An exposed β-strand poses a double chemical problem for a binder: its backbone needs hydrogen-bond partners in the proper register, while its oily side chains need shelter from water. The site here, on MADS-box transcription factor 50 from flowering plants (Mesangiospermae), sets such a strand between helices that mix hydrophobic and charged residues. All the structures and binding outcomes that follow are computed, and none has been measured.

The target sequence: MVRGKTQMKRIENPTSRQVTFSKRRGGLLKKAFELSVLCDAEVALVVFSPRGRLYEFASSSMKNTIERYKTVTKDNLGRQTVQQDIEKVKADAEGLSKKLDALEACKSKLLGQNLEECSIEELQSLEVKIERSLLGIRAMKTRRFEEQLSTLRQKGDEVAAGQ

The starting minibinder, 93 residues long: MKRARLNLELSEDEDFNMLLLIITREGNVVAIKVPDPDGSPALEEIPPEYRELFREPDTVARNLSEKELRRIQDFLEDLGFDVDIEFEDEEES

The two are predicted to dock like this:
Amino acid sequence: MVRGKTQMKRIENPTSRQVTFSKRRGGLLKKAFELSVLCDAEVALVVFSPRGRLYEFASSSMKNTIERYKTVTKDNLGRQTVQQDIEKVKADAEGLSKKLDALEACKSKLLGQNLEECSIEELQSLEVKIERSLLGIRAMKTRRFEEQLSTLRQKGDEVAAGQ
Amino acid sequence: MKRARLNLELSEDEDFNMLLLIITREGNVVAIKVPDPDGSPALEEIPPEYRELFREPDTVARNLSEKELRRIQDFLEDLGFDVDIEFEDEEES
């Protein structure tokens, strides 16, 4: 759908197709220049032919005209988009603030602070979490010691073998 | 403000992509984009700097004078398009 307004149709006569395109291709850039003068406007034209040829025209600067197009299009949508973006950022910030408060409360309880507000069930849950963390720390500490002992034994064996 | 729609029909069977951007002195923008008829050409053949522009919305023409629209029509007809301009009495959104 061409922007929902038109559909492209094809000419079935191959000879007519080739001649027509070749004639229109000639002078394309001159016609684009004339359009810019007649409309007193910046014009940028980019055409990609079926043979992969690129035809470019810009009445001033292709880069600048494209940037102006993007800016104008962005500004036309920007009022709605900026308002929507502001509301989204506000909602995200509120959600993150709530998550931060919850994490800080959890951290405080794990450090043994602000326990007066905890139920017995919450205290039991904290106890289980702390005990599980201690088991993990102890296991890692044992692993580190075993790695040190293994390294020392290997070095000792290498010295003895090389005698 | 009046809005105009340009109804385009290419009389050639050649598959070419065209992007025409017109920015008036007042900053009004016309973008005319003619995608590949099958809608999925080898976008890889289009230089990367232009690919994004071909993905943007349909042809737009707003706040153009009748004189400007006729000149754009003449240009497009010289390229082989059949162009029909519909004028709408439509409040600016």

The binder's second strand pairs with the target's strand, with binder N17, L19, L21 and I23 making backbone hydrogen bonds to target F48, V46, A44 and E42, respectively. Its second helix lies along target L28 to C39. Each candidate is made from, and compared with, the best design so far, called the reference.

The first candidate makes two changes to the binder, N7→S and L21→D, and predicted binding is weaker. Binder L21 rests against target I66 and Y69, while N7 has no lasting contact. The altered binder cannot be placed on the target with confidence. Burying aspartate's charge is a plausible cause, though the two changes are not tested separately.

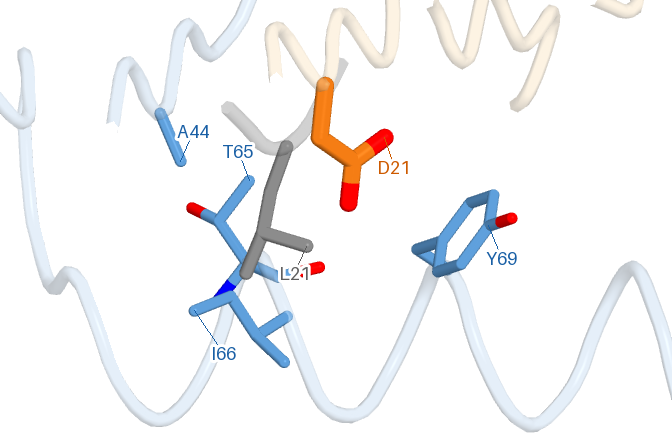
Binder L21→D beside target A44, T65, I66 and Y69, with the old side chain in gray, the new one in orange and target residues in blue. Here and below, any dashes link polar atoms that lie close in one sampled model; the description keeps to bonds found in a majority of the models.

Combining N7→H, P47→F and G80→W gives a predicted loss. In a binder loop, P47 sits against target F48, but phenylalanine finds no stable partner, and neighboring I46 also leaves F48 as the binder moves. Binder L43 reaches F48 instead and W80 settles on target R24, while position 7 stays out of contact. Proline may help shape this loop.

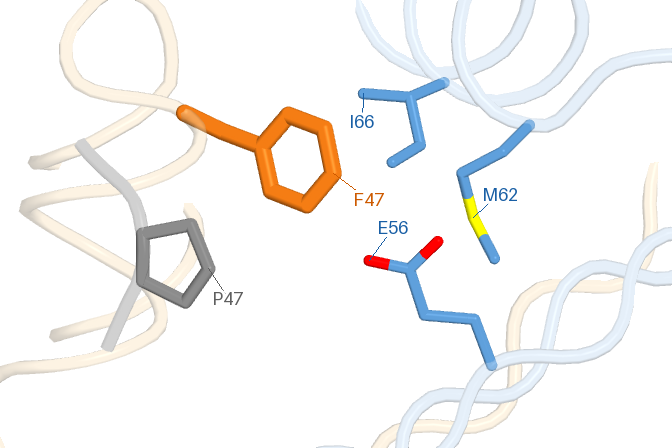
Binder P47→F with target E56, M62 and I66.

With E9→S and V34→M, predicted binding is about the same. These positions, in the binder's first and third strands, make no persistent contact with the target before or after, which fits the outcome.

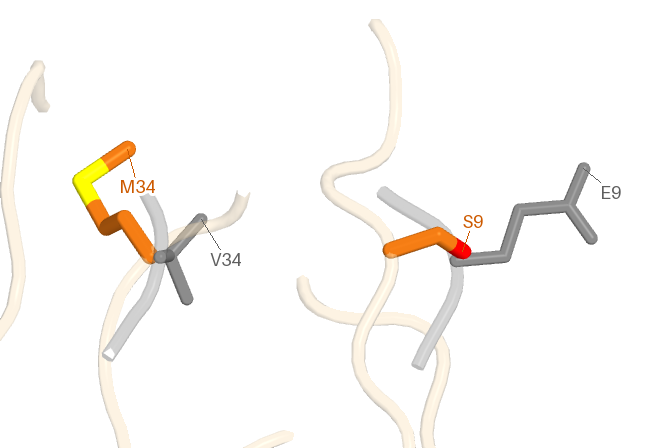
Binder E9→S and V34→M, with no target residue near enough to draw.

The pair N17→L and T24→S is predicted to be harmless. Leucine keeps the backbone bond to target F48 and adds a nonpolar contact with it, to no evident benefit. At the other end of the binder strand, serine only grazes target D40, A41 and R68, as threonine does.

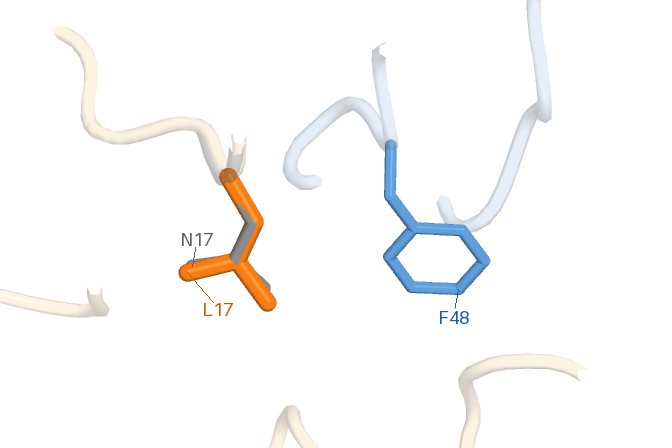
Binder N17→L next to target F48.

A candidate carrying I23→V, E68→Q and D78→E is level with the reference by the score. The smaller valine preserves the bond to target E42 and the contacts with R68 and Y69. On the binder's second helix, Q68 adds a hydrogen bond to the backbone of target C39, and E78 a salt bridge to target K31. Such polar links may earn little because they replace bonds to water.

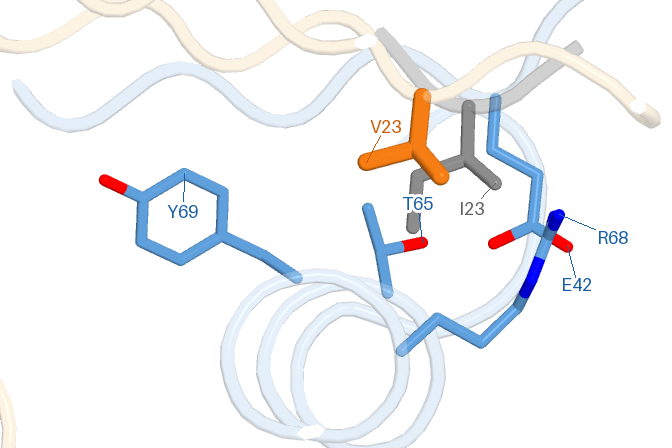
Binder I23→V among target E42, T65, R68 and Y69.

After I46→L and F75→V, the binder is predicted to bind more weakly. From the second helix, F75 spreads across target L28, K31, A32 and L35, whereas valine reaches only K31 and L35. Binder L46 still meets target F48, although P47 no longer does. Losing the broad aromatic ring is the likelier cause, but it is not isolated.

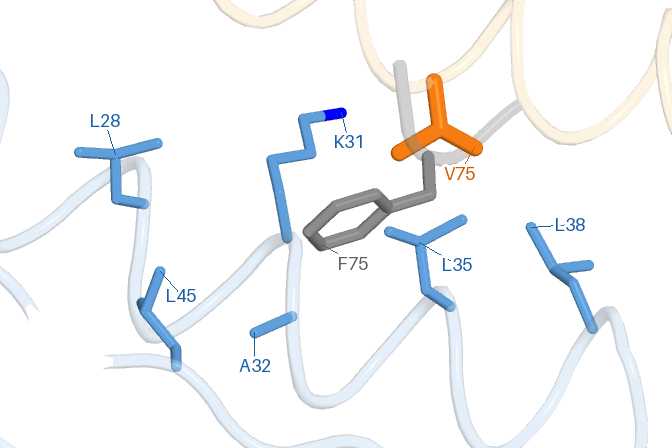
Binder F75→V facing target L28, K31, A32, L35, L38 and L45.

Together, L21→K, E56→K and F81→Q are predicted to be harmful. In the reference, binder L21 and E56 both touch target Y69, the latter with a hydrogen bond, and F81 has no regular partner. No reliable arrangement of the complex emerges for this candidate. A positive charge at position 21 may suit the nonpolar surroundings as poorly as a negative one.

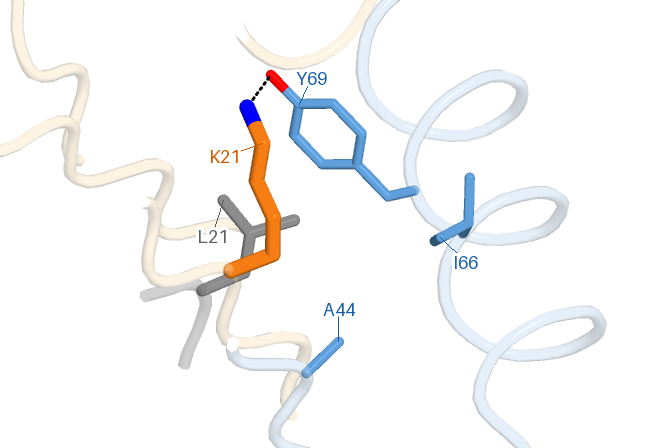
Binder L21→K near target A44, I66 and Y69.

Introducing D78→Y and L79→W leaves predicted binding essentially unchanged. At this end of the binder's second helix, tyrosine retains target K31 and adds hydrogen bonds with R24. Tryptophan retains target L28 and also leans on F21 and R24. The rings reach more of the target, and the contacts do not explain why that brings no advantage.

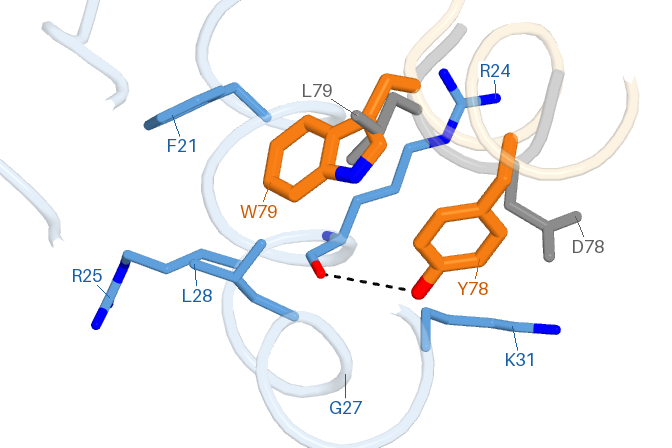
Binder D78→Y and L79→W with target F21, R24, R25, G27, L28 and K31.

The candidate with S11→D, L19→F and L21→R is inferior by the score. Both strand positions keep their backbone bonds, and loop position 11 gives up only a glancing touch of target R24. Binder R21 contacts and hydrogen-bonds to target Y69 but loses I66. Each charged replacement for L21 has now accompanied a predicted loss, suggesting a preference for a hydrophobic side chain, although each comes with other changes.

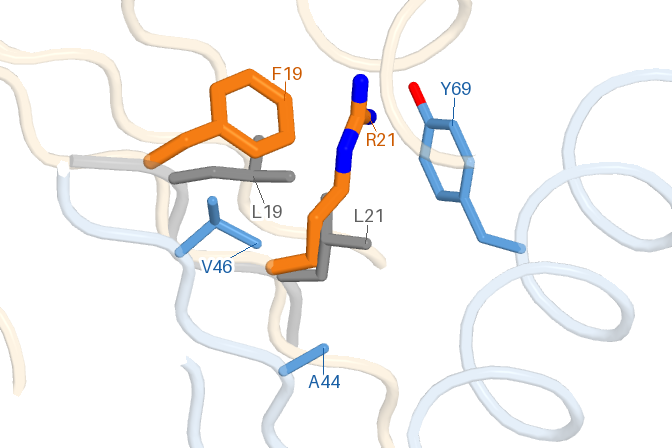
Binder L21→R and L19→F alongside target A44, V46 and Y69.

Making E12→P, D13→S and L19→K produces no clear predicted gain or loss. The binder loop gives up its salt bridges to target R24 and R17, so these appear dispensable. Binder K19 maintains the backbone bond to target V46, an interaction that does not require leucine's side chain.

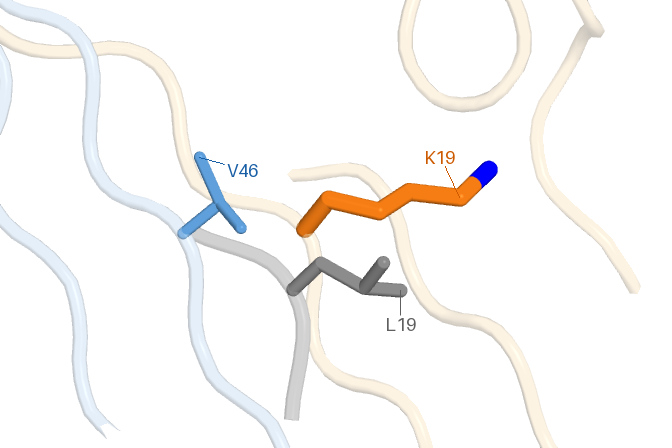
Binder L19→K opposite target V46.

The changes D13→G, I23→V and D58→P are predicted to be neutral. Glycine drops the salt bridge to target R17 and merely brushes I11, T20 and R24. Valine again keeps isoleucine's partners, and binder loop position 58 remains off the interface.

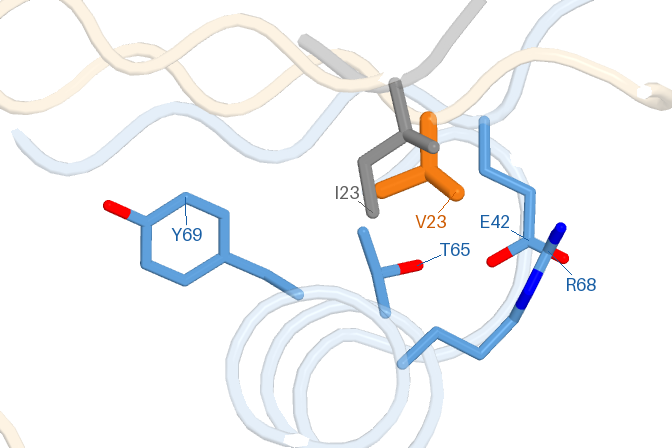
Binder I23→V with target E42, T65, R68 and Y69.

When E12→P is paired with I23→V, predicted binding holds about steady. The salt bridge to target R24 disappears, while the strand stays paired with target E42 and the backbone of binder T24 gains a bond to target R68. The starting design is still the reference.

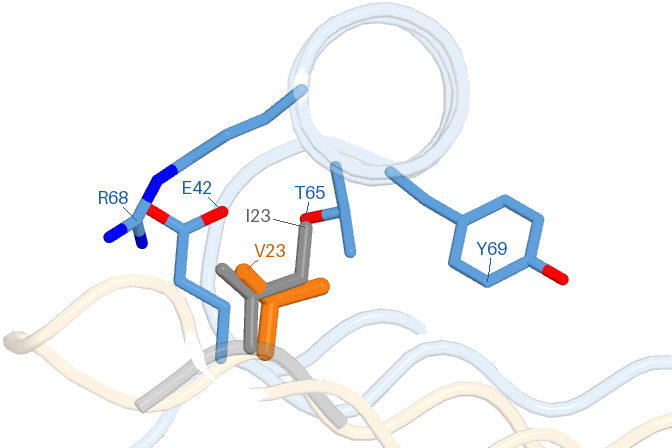
Binder I23→V, old and new overlaid, by target E42, T65, R68 and Y69.

Combining R25→K, G27→N and E68→V gives a large predicted gain. Just past the pairing strand, binder K25 keeps the salt bridge to target D40 and now also lies against that residue. At binder position 27, glycine hardly reaches target R68 and V72, but asparagine hydrogen-bonds to the first and nestles against the second. On the second helix, binder V68 keeps the contact with target C39.

The binder also resettles, bringing its L19 against target V46 and its T24 backbone into a bond with target R68. Asparagine may fill a gap, and valine may suit C39 better than a glutamate does near the acidic target D40, but the credit cannot be divided. All three changes carry forward into the new reference.

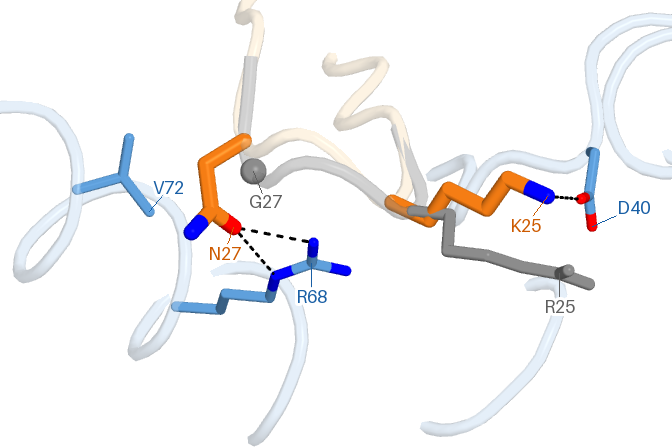
Binder R25→K and G27→N with target D40, R68 and V72.

With D15→S and A31→M, predicted binding is stronger. In the current reference, binder loop residue D15 touches target T20 and P50 and bonds to the backbone of F21, whereas serine only skims S49 and P50. In the third strand, methionine takes over alanine's contact with target Y69, perhaps covering the ring more fully. As the binder adjusts, its L21 gains target T65 and its P41 gains target F48, while its E56 loses the hydrogen bond to target Y69. Either change could be responsible, and both join the reference.

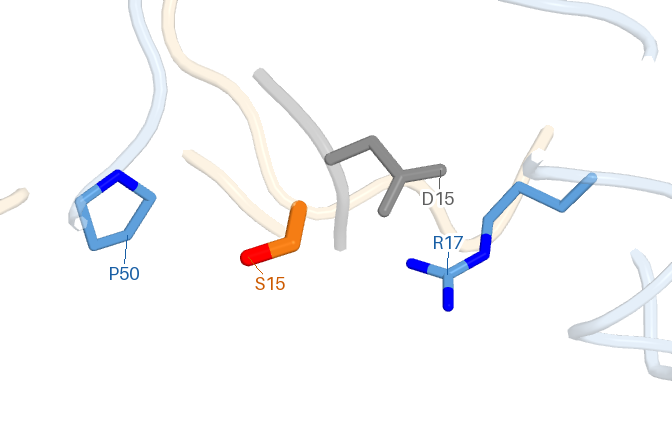
Binder D15→S near target R17 and P50.

The pair I23→V and D78→S is predicted to be harmful. Valine keeps the same partners, and serine stays against target K31 and even hydrogen-bonds to it. Since I23→V appears in several neutral candidates, suspicion falls on removing the negative charge beside that lysine. This is tentative: uncharged tyrosine is tolerated at position 78 in the earlier reference, possibly because its bulk compensates.

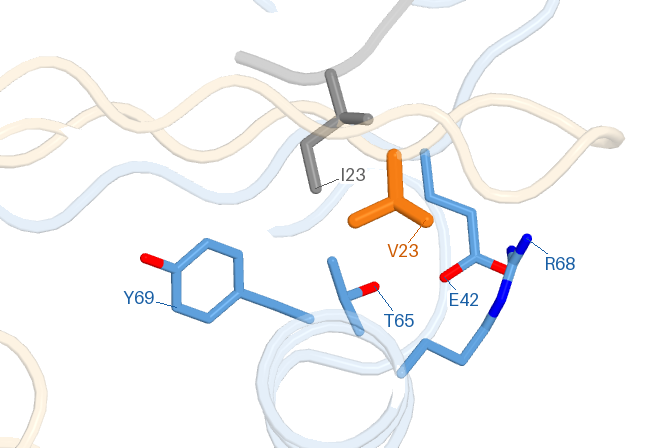
Binder I23→V beside target E42, T65, R68 and Y69.

A candidate carrying V60→R and L79→M is predicted to bind more weakly. Binder loop position 60 has no consistent contact in either form. Methionine still meets target L28 but lacks leucine's backbone bond to R24. Farther away, binder F16 parts from target V47 and binder L21 from target I66, so the cost may lie in how the whole binder sits.

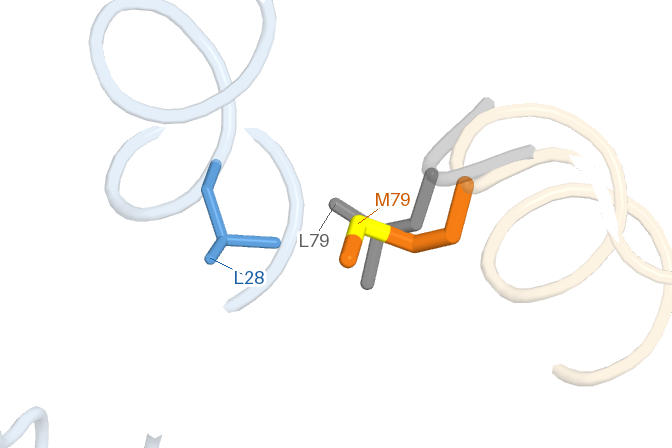
Binder L79→M against target L28.

Making I23→V, V60→R and D78→S brings a predicted loss. Valine's contacts persist, R60 comes just within reach of target Y69 and T73, and S78 still touches target K31. Binder D36 and D38 form new salt bridges to target R17 and R10, but binder F16 loses target V47. The outcome fits the suspicion about serine at position 78 without proving it.

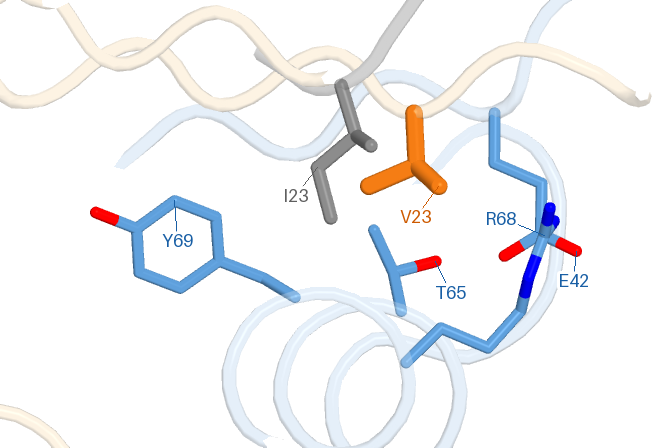
Binder I23→V and nearby target E42, T65, R68 and Y69.

With L53→F and R71→H, predicted binding is far weaker. Both helix positions keep their partners: target I66 and Y69 for binder 53, and target L38 and C39 for binder 71. Binder L21, however, loses target T65 and I66. The bulkier phenylalanine may crowd it off their shared patch, or histidine may be a poor substitute for the long, charged arginine.

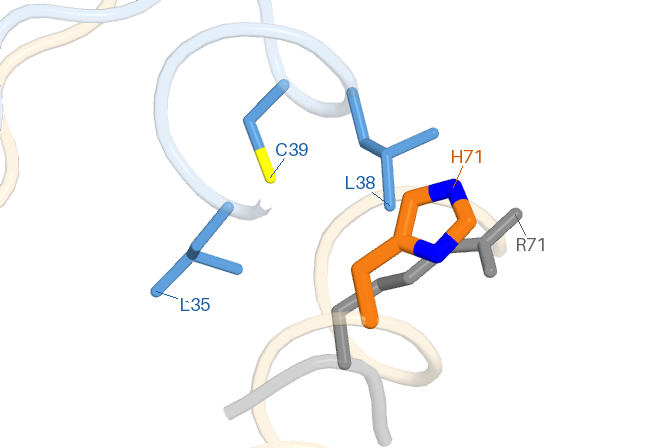
Binder R71→H with target L35, L38 and C39.

The best design overall carries D15→S, R25→K, G27→N, A31→M and E68→V. It is predicted to bind far more tightly than the start, with a confidently modelled interface.

Its sequence: MKRARLNLELSEDESFNMLLLIITKENNVVMIKVPDPDGSPALEEIPPEYRELFREPDTVARNLSEKVLRRIQDFLEDLGFDVDIEFEDEEES

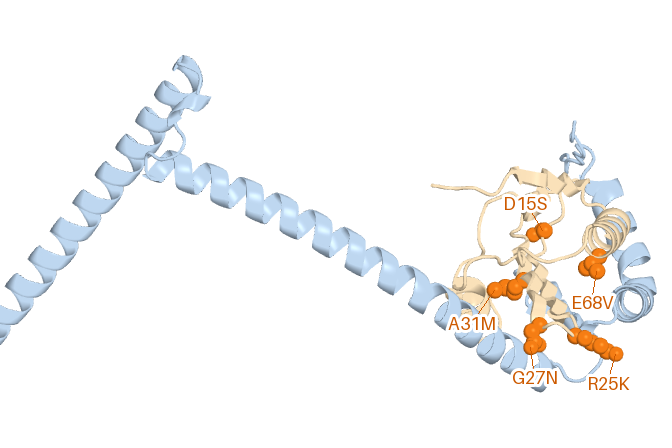
The whole final complex, with the target in pale blue, the binder in pale orange and side chains that differ from the start as orange spheres.

Against this target, the predictions favor a binder strand, at positions 17 to 23, that pairs with target E42 to F48 and has hydrophobic support on both sides. On one side, leucines at binder 21 and 53 cover target I66 and Y69. On the other, aromatic F75 and nonpolar L79 meet the target helix around L28, with D78 beside target K31 and R71 against target L38 and C39. A binder loop containing P47 covers target F48.

The predicted gains come in groups around this core: lysine at binder 25, a hydrogen-bonding asparagine at 27 and a small nonpolar valine at 68, then serine at 15 with methionine at 31. Binder positions 12, 13, 17 and 19 look more forgiving, and extra salt bridges or larger rings are no guarantee of a predicted gain. With the caution that every change is tested in company, the predictions favor avoiding a charge at 21, a small side chain at 75, serine at 78, phenylalanine at 47, arginine at 60 with methionine at 79, and especially phenylalanine at 53 combined with histidine at 71.